# An antibody Fv against the SseB N-terminal domain-containing protein of Corynebacterium

The starting design was an antibody Fv that used both chains to sit across strands and loops of an SseB protein N-terminal domain-containing protein from Corynebacterium. All structures and outcomes were computed, and none was confirmed by experiment.

Target: MGILDSLRNLLGADAVPRLVDYPEELAMTEVDALEVHTAHITPDTKEILVIITLDPRAFRLAKSTTEPLRMTCGKNRPVTWIPVRKEALPALDPTLGWIIPLSPATREELSALDDDTAEVELKSVNVGLVVTEVVI

Starting design: VH: EVQLVQSGAEVKKPGESLKISCKGSGYDFDNAYIGWVRQMPGKGLEWMGIINEARSFLRYSPSFQGQVTISADKSISTAYLQWSSLKASDTAMYYCAREDIDPNQPTGFDYWGQGTLVTVSS VL: QSVLTQPPSVSGAPGQRVTISCTGSSSNIGDGNNVHWYQQLPGTAPKLLIYGNDDRPSGVPDRFSGSKSGTSASLAITGLQSEDEADYYCQSADLSLKRYVFGGGTKLTVL

Numbering is sequential along each chain. Binder residues are marked heavy or light, and unmarked residues belong to the target.

Light Asp54 and Asp55 formed salt bridges with the target's Lys75, and heavy Glu99 formed one with Arg77. Heavy Tyr33 and Ile101 lay against Leu92, while heavy Trp47, Ile50 and Phe57 joined light Tyr100 around Pro94. Light Leu95 rested on Met28, Arg70 and Thr95. Each candidate was compared with the parent sequence, the best design up to that point.

## Around Leu92, Thr95 and Lys75

Candidate 1 carried heavy p.Ile101Arg + light p.Asp94Gly, and predicted affinity fell sharply. Heavy Ile101 had touched Leu92 and Trp98 and bonded to Arg77 through its backbone, whereas light Asp94 only grazed Thr95. The variant could not be placed reliably. A long cation may suit neither those nonpolar neighbours nor Arg77, though the glycine could also have loosened its loop.

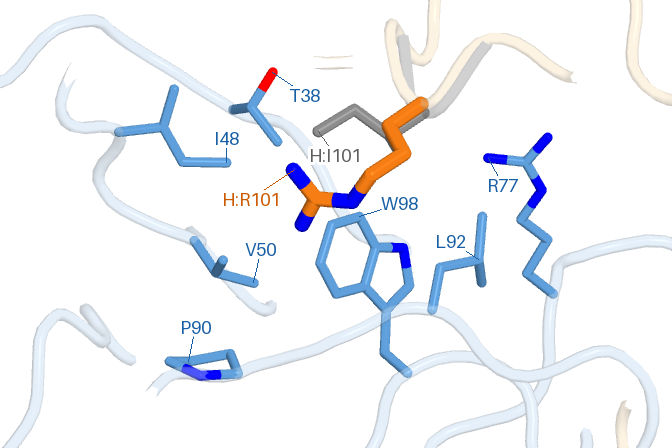
Heavy p.Ile101Arg overlaid on the earlier pose, with the old side chain gray, the new one orange, and target residues including Arg77, Leu92 and Trp98 blue. Dashes in these pictures mark polar contacts in a single prediction; some don't hold up in repeat predictions, and the text doesn't count them.

With light p.Gly52Ser + light p.Ala93Met, predicted affinity again fell steeply. Light Gly52 had skimmed Lys75, and light Ala93 had sat against Thr95. No dependable pose emerged. Methionine may have been too long for the alanine's space, but it was not tested alone.

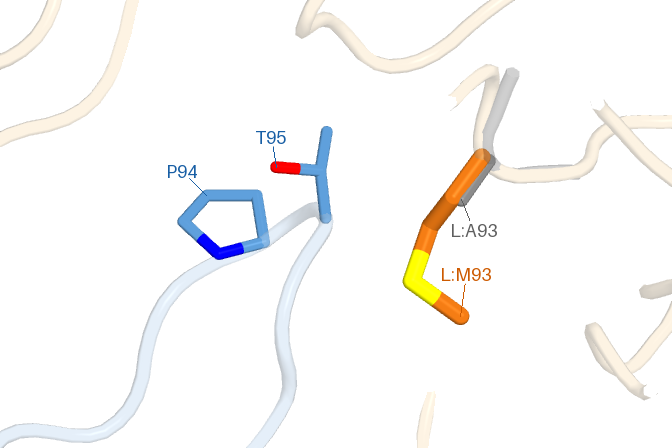
Light p.Ala93Met beside target Pro94 and Thr95.

Light p.Asp31Tyr + light p.Gly52Trp also brought a large fall in predicted affinity. Light Asp31 had only brushed Met28 and Arg70, as light Gly52 had Lys75. The added rings could have crowded the interface, although the uncertain pose left this a guess. The starting design remained the parent sequence.

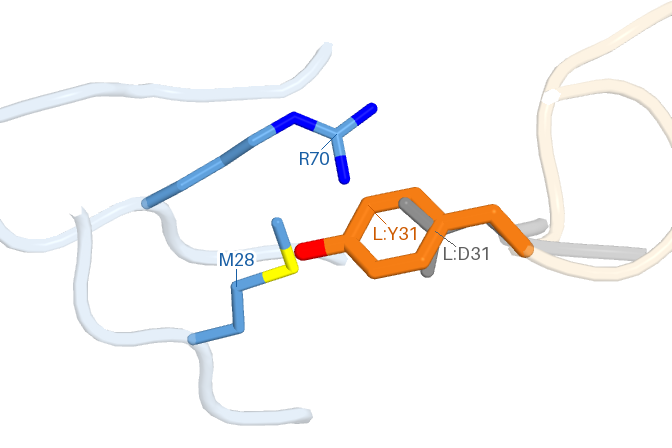
Light p.Asp31Tyr overlaid on the earlier pose, with target Met28 and Arg70.

## Heavy CDR3 and the Arg77 loop

Candidate 4 combined heavy p.Tyr33Phe + heavy p.Gln105Lys; predicted affinity rose, and it became the parent sequence. Phenylalanine stayed against Leu92 without the tyrosine's hydrogen bond to that residue's backbone. Heavy position 105 had no consistent partner before or after. The pose shifted, and heavy Asn104 gained hydrogen bonds to Asn76 and the Val36 backbone, while heavy Phe57 left Ala91 and heavy Ile101 left Trp98. The benefit may have come from this reseating, which could not be assigned to either mutation.

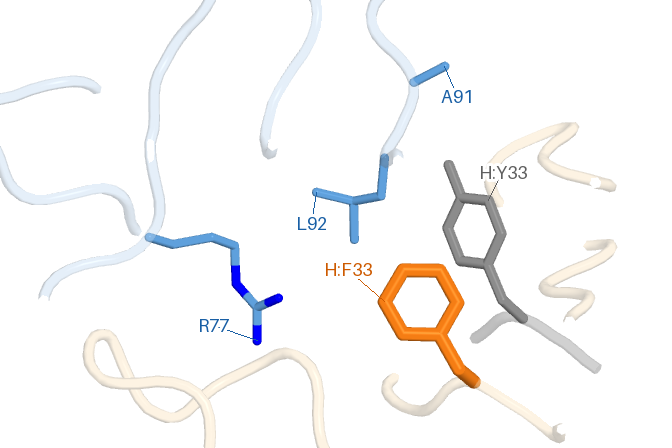
Heavy p.Tyr33Phe with target Arg77, Ala91 and Leu92.

Heavy p.Pro106Asp + light p.Ser96Arg raised predicted affinity further, and both were kept. The proline had leaned on Arg77, which the aspartate scarcely reached, and light position 96 stayed without a steady contact. However, Arg77 gained a salt bridge with heavy Glu99, as seen at the start, and a hydrogen bond with the heavy Lys105 backbone. Removing a rigid proline perhaps let the loop settle around the arginine.

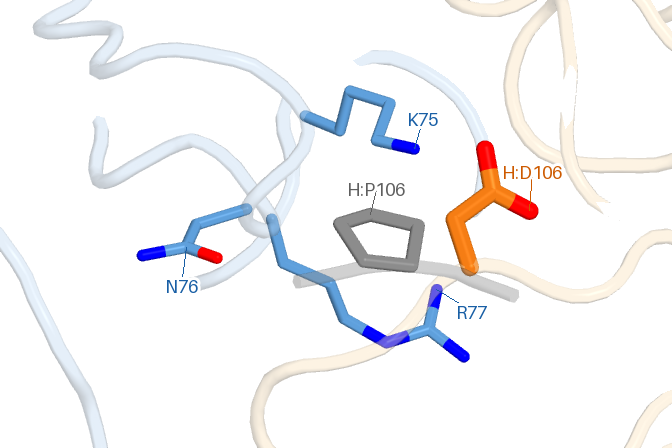
Heavy p.Pro106Asp near target Lys75, Asn76 and Arg77.

For heavy p.Asn104Lys + light p.Asp55Tyr, predicted affinity fell a long way. The lysine traded hydrogen bonds with Val36 and Asn76 for a salt bridge to Glu35 and a hydrogen bond to His37. The tyrosine still touched Lys75 but could not replace the aspartate's salt bridge. The new contacts apparently did not repay the losses, and either mutation could have been responsible.

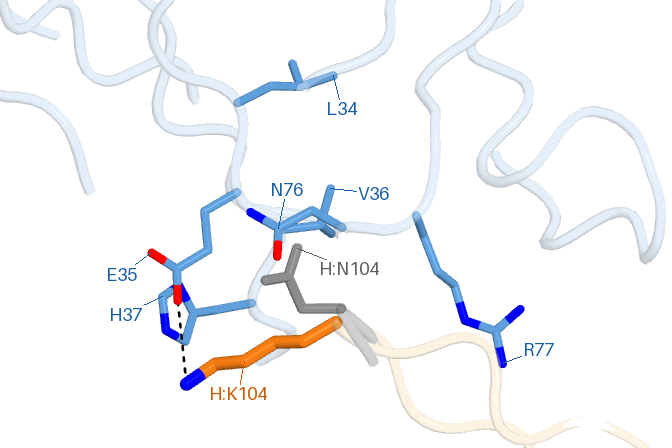
Heavy p.Asn104Lys among target Glu35, Val36, His37, Asn76 and Arg77.

Heavy p.Asp100Lys + light p.Gly52Asp left predicted affinity about level and was not kept. In a shifted pose, heavy position 100 lost its backbone hydrogen bond to Arg77, the new aspartate met Lys75, and light Leu95 left Met28 and Thr95. Light position 52 could evidently hold a side chain here, so loss of glycine alone seemed a poor explanation for the earlier falls.

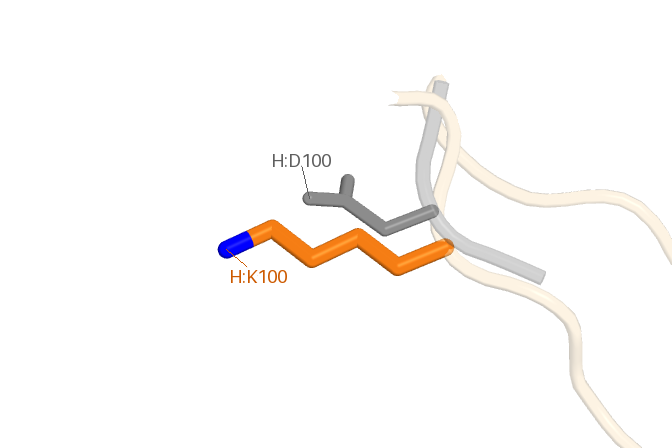
Heavy p.Asp100Lys, with no target residue near enough to draw.

## The Met28 and Arg70 patch and the interface rim

Candidate 8, heavy p.Asp100Glu + light p.Asp31Gln, made little difference to predicted affinity, and the parent sequence stood. Heavy position 100 again lost its backbone bond to Arg77. The glutamine preserved contact with Met28 and the hydrogen bond from its own backbone to Arg70, neither of which requires a charged side chain.

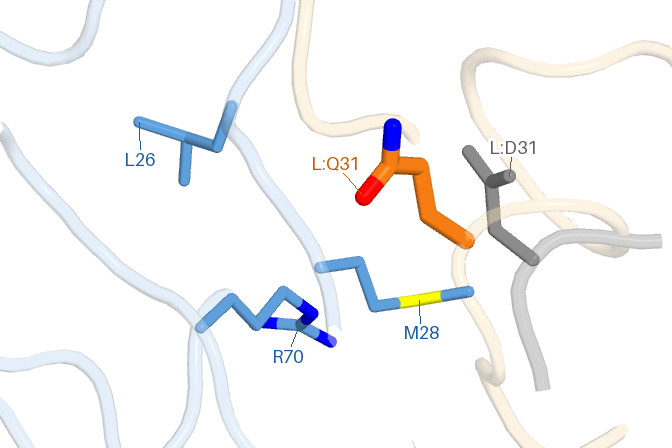
Light p.Asp31Gln with target Leu26, Met28 and Arg70.

With heavy p.Ile101Ala + light p.Leu95Ile, predicted affinity rose, giving a new parent sequence. Heavy Ile101 by now only grazed Arg77 and Leu92, as did the alanine. Light Ile95 held Met28 and Arg70 and exchanged Thr95 for the more hydrophobic Leu96. Heavy Phe33 also reached Pro94, heavy Trp47 reached Thr95 and heavy Pro103 reached Trp98, although light Asp31 lost its backbone bond to Arg70. A better nonpolar fit was a plausible cause, with the credit belonging to the pair.

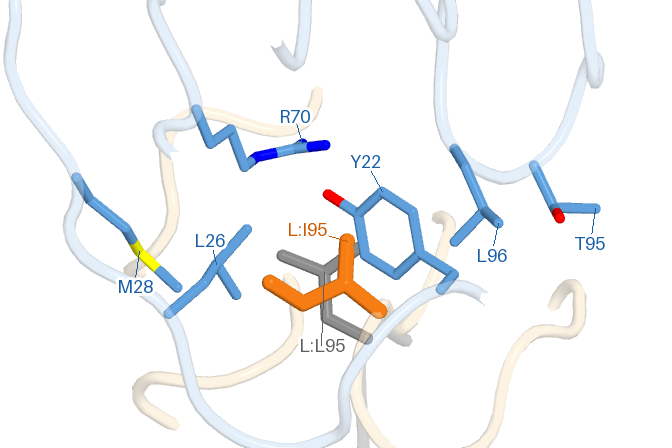
Light p.Leu95Ile among target Met28, Arg70, Thr95 and Leu96.

After heavy p.Ser56Asp + light p.Asp54Glu, predicted affinity held steady, and neither was retained. Heavy position 56 had no lasting contact in either form. The glutamate maintained the Lys75 salt bridge, suggesting that either acid could serve there.

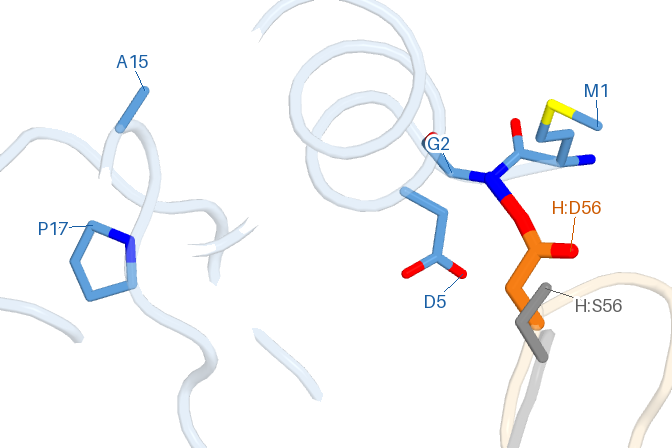
Heavy p.Ser56Asp with target Met1, Gly2, Asp5, Ala15 and Pro17.

Light p.Asp31Asn + light p.Asn34Val likewise left predicted affinity about the same and was set aside. The new asparagine kept Met28 but gave up the Arg70 salt bridge. The valine stayed against Lys75 without the former hydrogen bond to its backbone. Those bonds were perhaps dispensable, or offset by a new one from heavy Arg59 to Thr95.

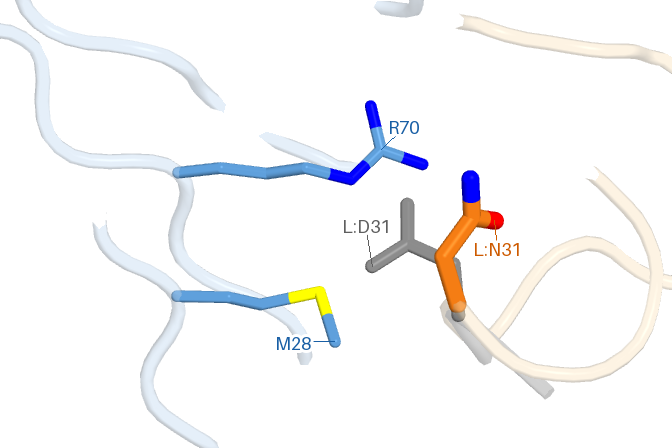
Light p.Asp31Asn beside target Met28 and Arg70.

## The Val36 strand and the CDR1 loops

Candidate 12 introduced heavy p.Pro103Val + light p.Asp31Glu, and predicted affinity fell markedly. Valine kept the proline's contacts with Val36, His37, Thr38 and Trp98. The glutamate lost the Arg70 salt bridge, while heavy Trp47 left Thr95 and light Ile95 left Leu96. The contacts did not clearly explain so large a fall. Since losing that salt bridge had just been tolerated, the proline's restraint on loop shape may have mattered.

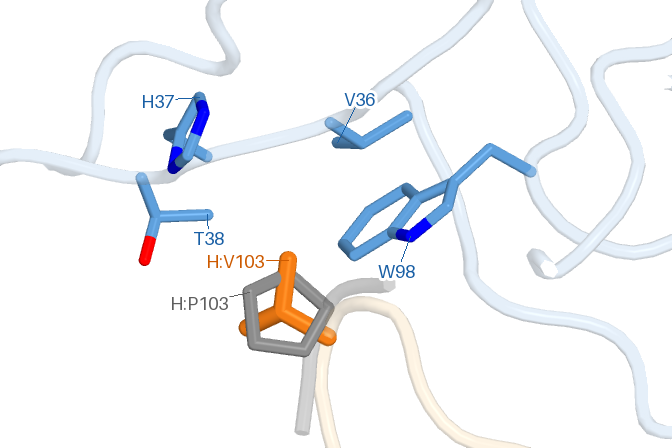
Heavy p.Pro103Val against target Val36, His37, Thr38 and Trp98.

Heavy p.Phe33Ile + light p.Asn34Trp lowered predicted affinity. Where the phenyl ring had covered Leu92 and Pro94, isoleucine merely brushed Leu92. Tryptophan touched Lys75 and Pro78 but lacked the hydrogen bond to the Lys75 backbone. The pose moved, separating light Asp31 from Met28 and breaking its Arg70 salt bridge. Either the lost ring or the added bulk could have been at fault.

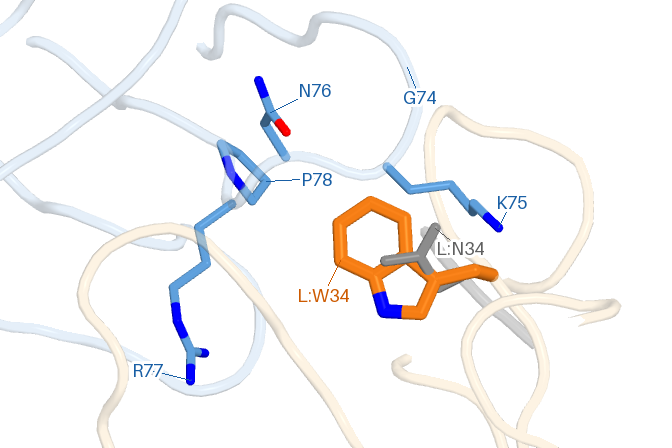
Light p.Asn34Trp along the target stretch from Gly74 to Pro78.

With light p.Asp31Gly + light p.Arg99Gln, predicted affinity was essentially unchanged, so the parent sequence stayed. Glycine replaced the aspartate's packing and salt bridge with a backbone hydrogen bond to Arg70, and light Ile95 lost Met28. Light position 99 remained at the fringe of Thr95. Again, the light Asp31 side chain appeared optional.

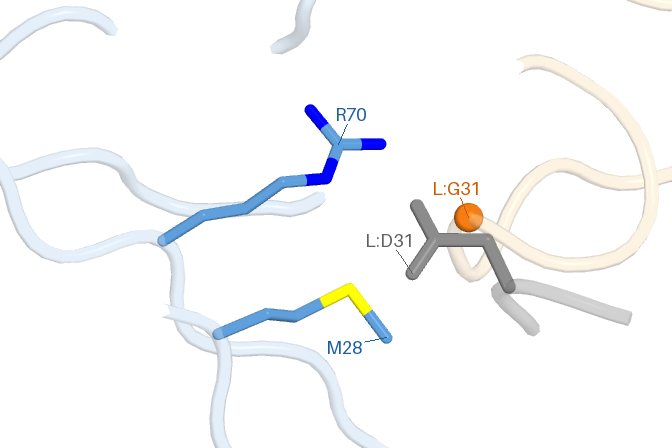
Light p.Asp31Gly near target Met28 and Arg70.

## The surface around Pro94

Heavy p.Arg55Lys + heavy p.Phe57Trp produced no clear change in predicted affinity and was not adopted. Heavy position 55 moved from grazing Leu92 to grazing Thr45 and Ile48. The larger ring left Asp93 and Pro94 for Ile48, Ala91, Leu92 and Trp98. As the pose shifted, heavy Trp47 and Arg59 gained Pro94, but heavy Phe33 lost it and light Asp31 lost its salt bridge. Gains and losses seemed to cancel.

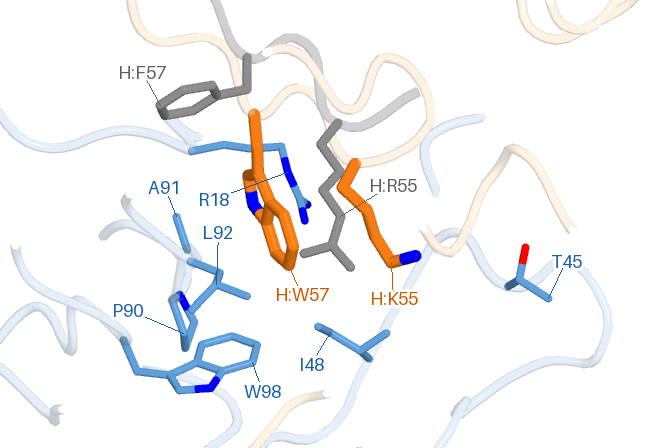
Heavy p.Arg55Lys + heavy p.Phe57Trp with target Thr45, Ile48, Ala91, Leu92 and Trp98.

Light p.Asp54Glu + light p.Tyr100Thr roughly matched the parent sequence in predicted affinity and did not replace it. Glutamate again preserved the Lys75 salt bridge. Threonine offered a hydrogen bond to Thr95 in place of the tyrosine's packing and its bond to the Pro94 backbone. Heavy Glu99 came against Pro94, possibly compensating.

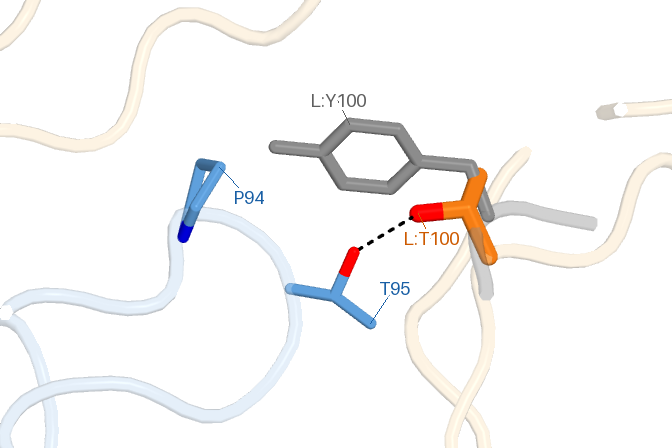
Light p.Tyr100Thr beside target Pro94 and Thr95.

## The whole interface

Candidate 9 was the best design overall, with a confidently modelled interface and predicted affinity far above the start. It carried heavy p.Tyr33Phe + p.Ile101Ala + p.Gln105Lys + p.Pro106Asp and light p.Leu95Ile + p.Ser96Arg.

Final design: VH: EVQLVQSGAEVKKPGESLKISCKGSGYDFDNAFIGWVRQMPGKGLEWMGIINEARSFLRYSPSFQGQVTISADKSISTAYLQWSSLKASDTAMYYCAREDADPNKDTGFDYWGQGTLVTVSS VL: QSVLTQPPSVSGAPGQRVTISCTGSSSNIGDGNNVHWYQQLPGTAPKLLIYGNDDRPSGVPDRFSGSKSGTSASLAITGLQSEDEADYYCQSADIRLKRYVFGGGTKLTVL

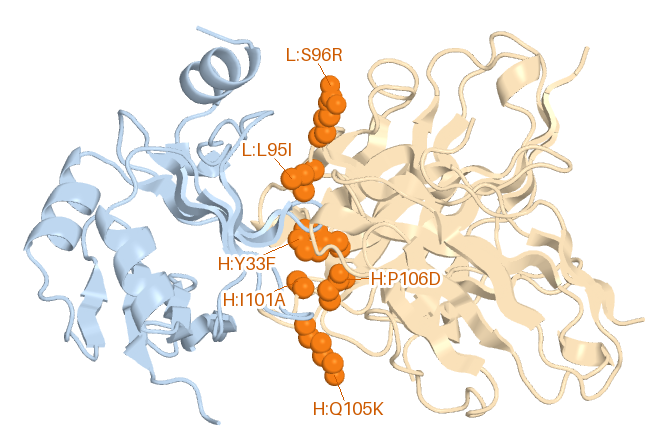
The final complex, with the target pale blue, the binder pale orange and side chains that differ from the start as orange spheres.

The predictions favored acidic partners for the target's basic loop: light Asp54 (or glutamate) and light Asp55 at Lys75, and heavy Glu99 at Arg77. They also favored a heavy CDR3 whose backbone bonded to Arg77, with heavy Pro103 on the Val36 strand and heavy Asn104 linking Val36 to Asn76. Nonpolar side chains covered much of the rest, notably heavy Phe33 over Leu92 and Pro94, heavy Ile50 and Phe57 at Pro94, and light Ile95 at Met28 and Leu96. Alanine suited heavy position 101 and light position 93, while light position 31 and heavy position 100 tolerated more than one replacement.

Because mutations came in pairs, the cautions remain inferences. The predictions disfavored designs with arginine at heavy position 101, methionine at light position 93, or tryptophan at light position 34 or 52. They also went against designs that gave up the ring at heavy position 33, heavy Pro103, heavy Asn104 or the charge of light Asp55.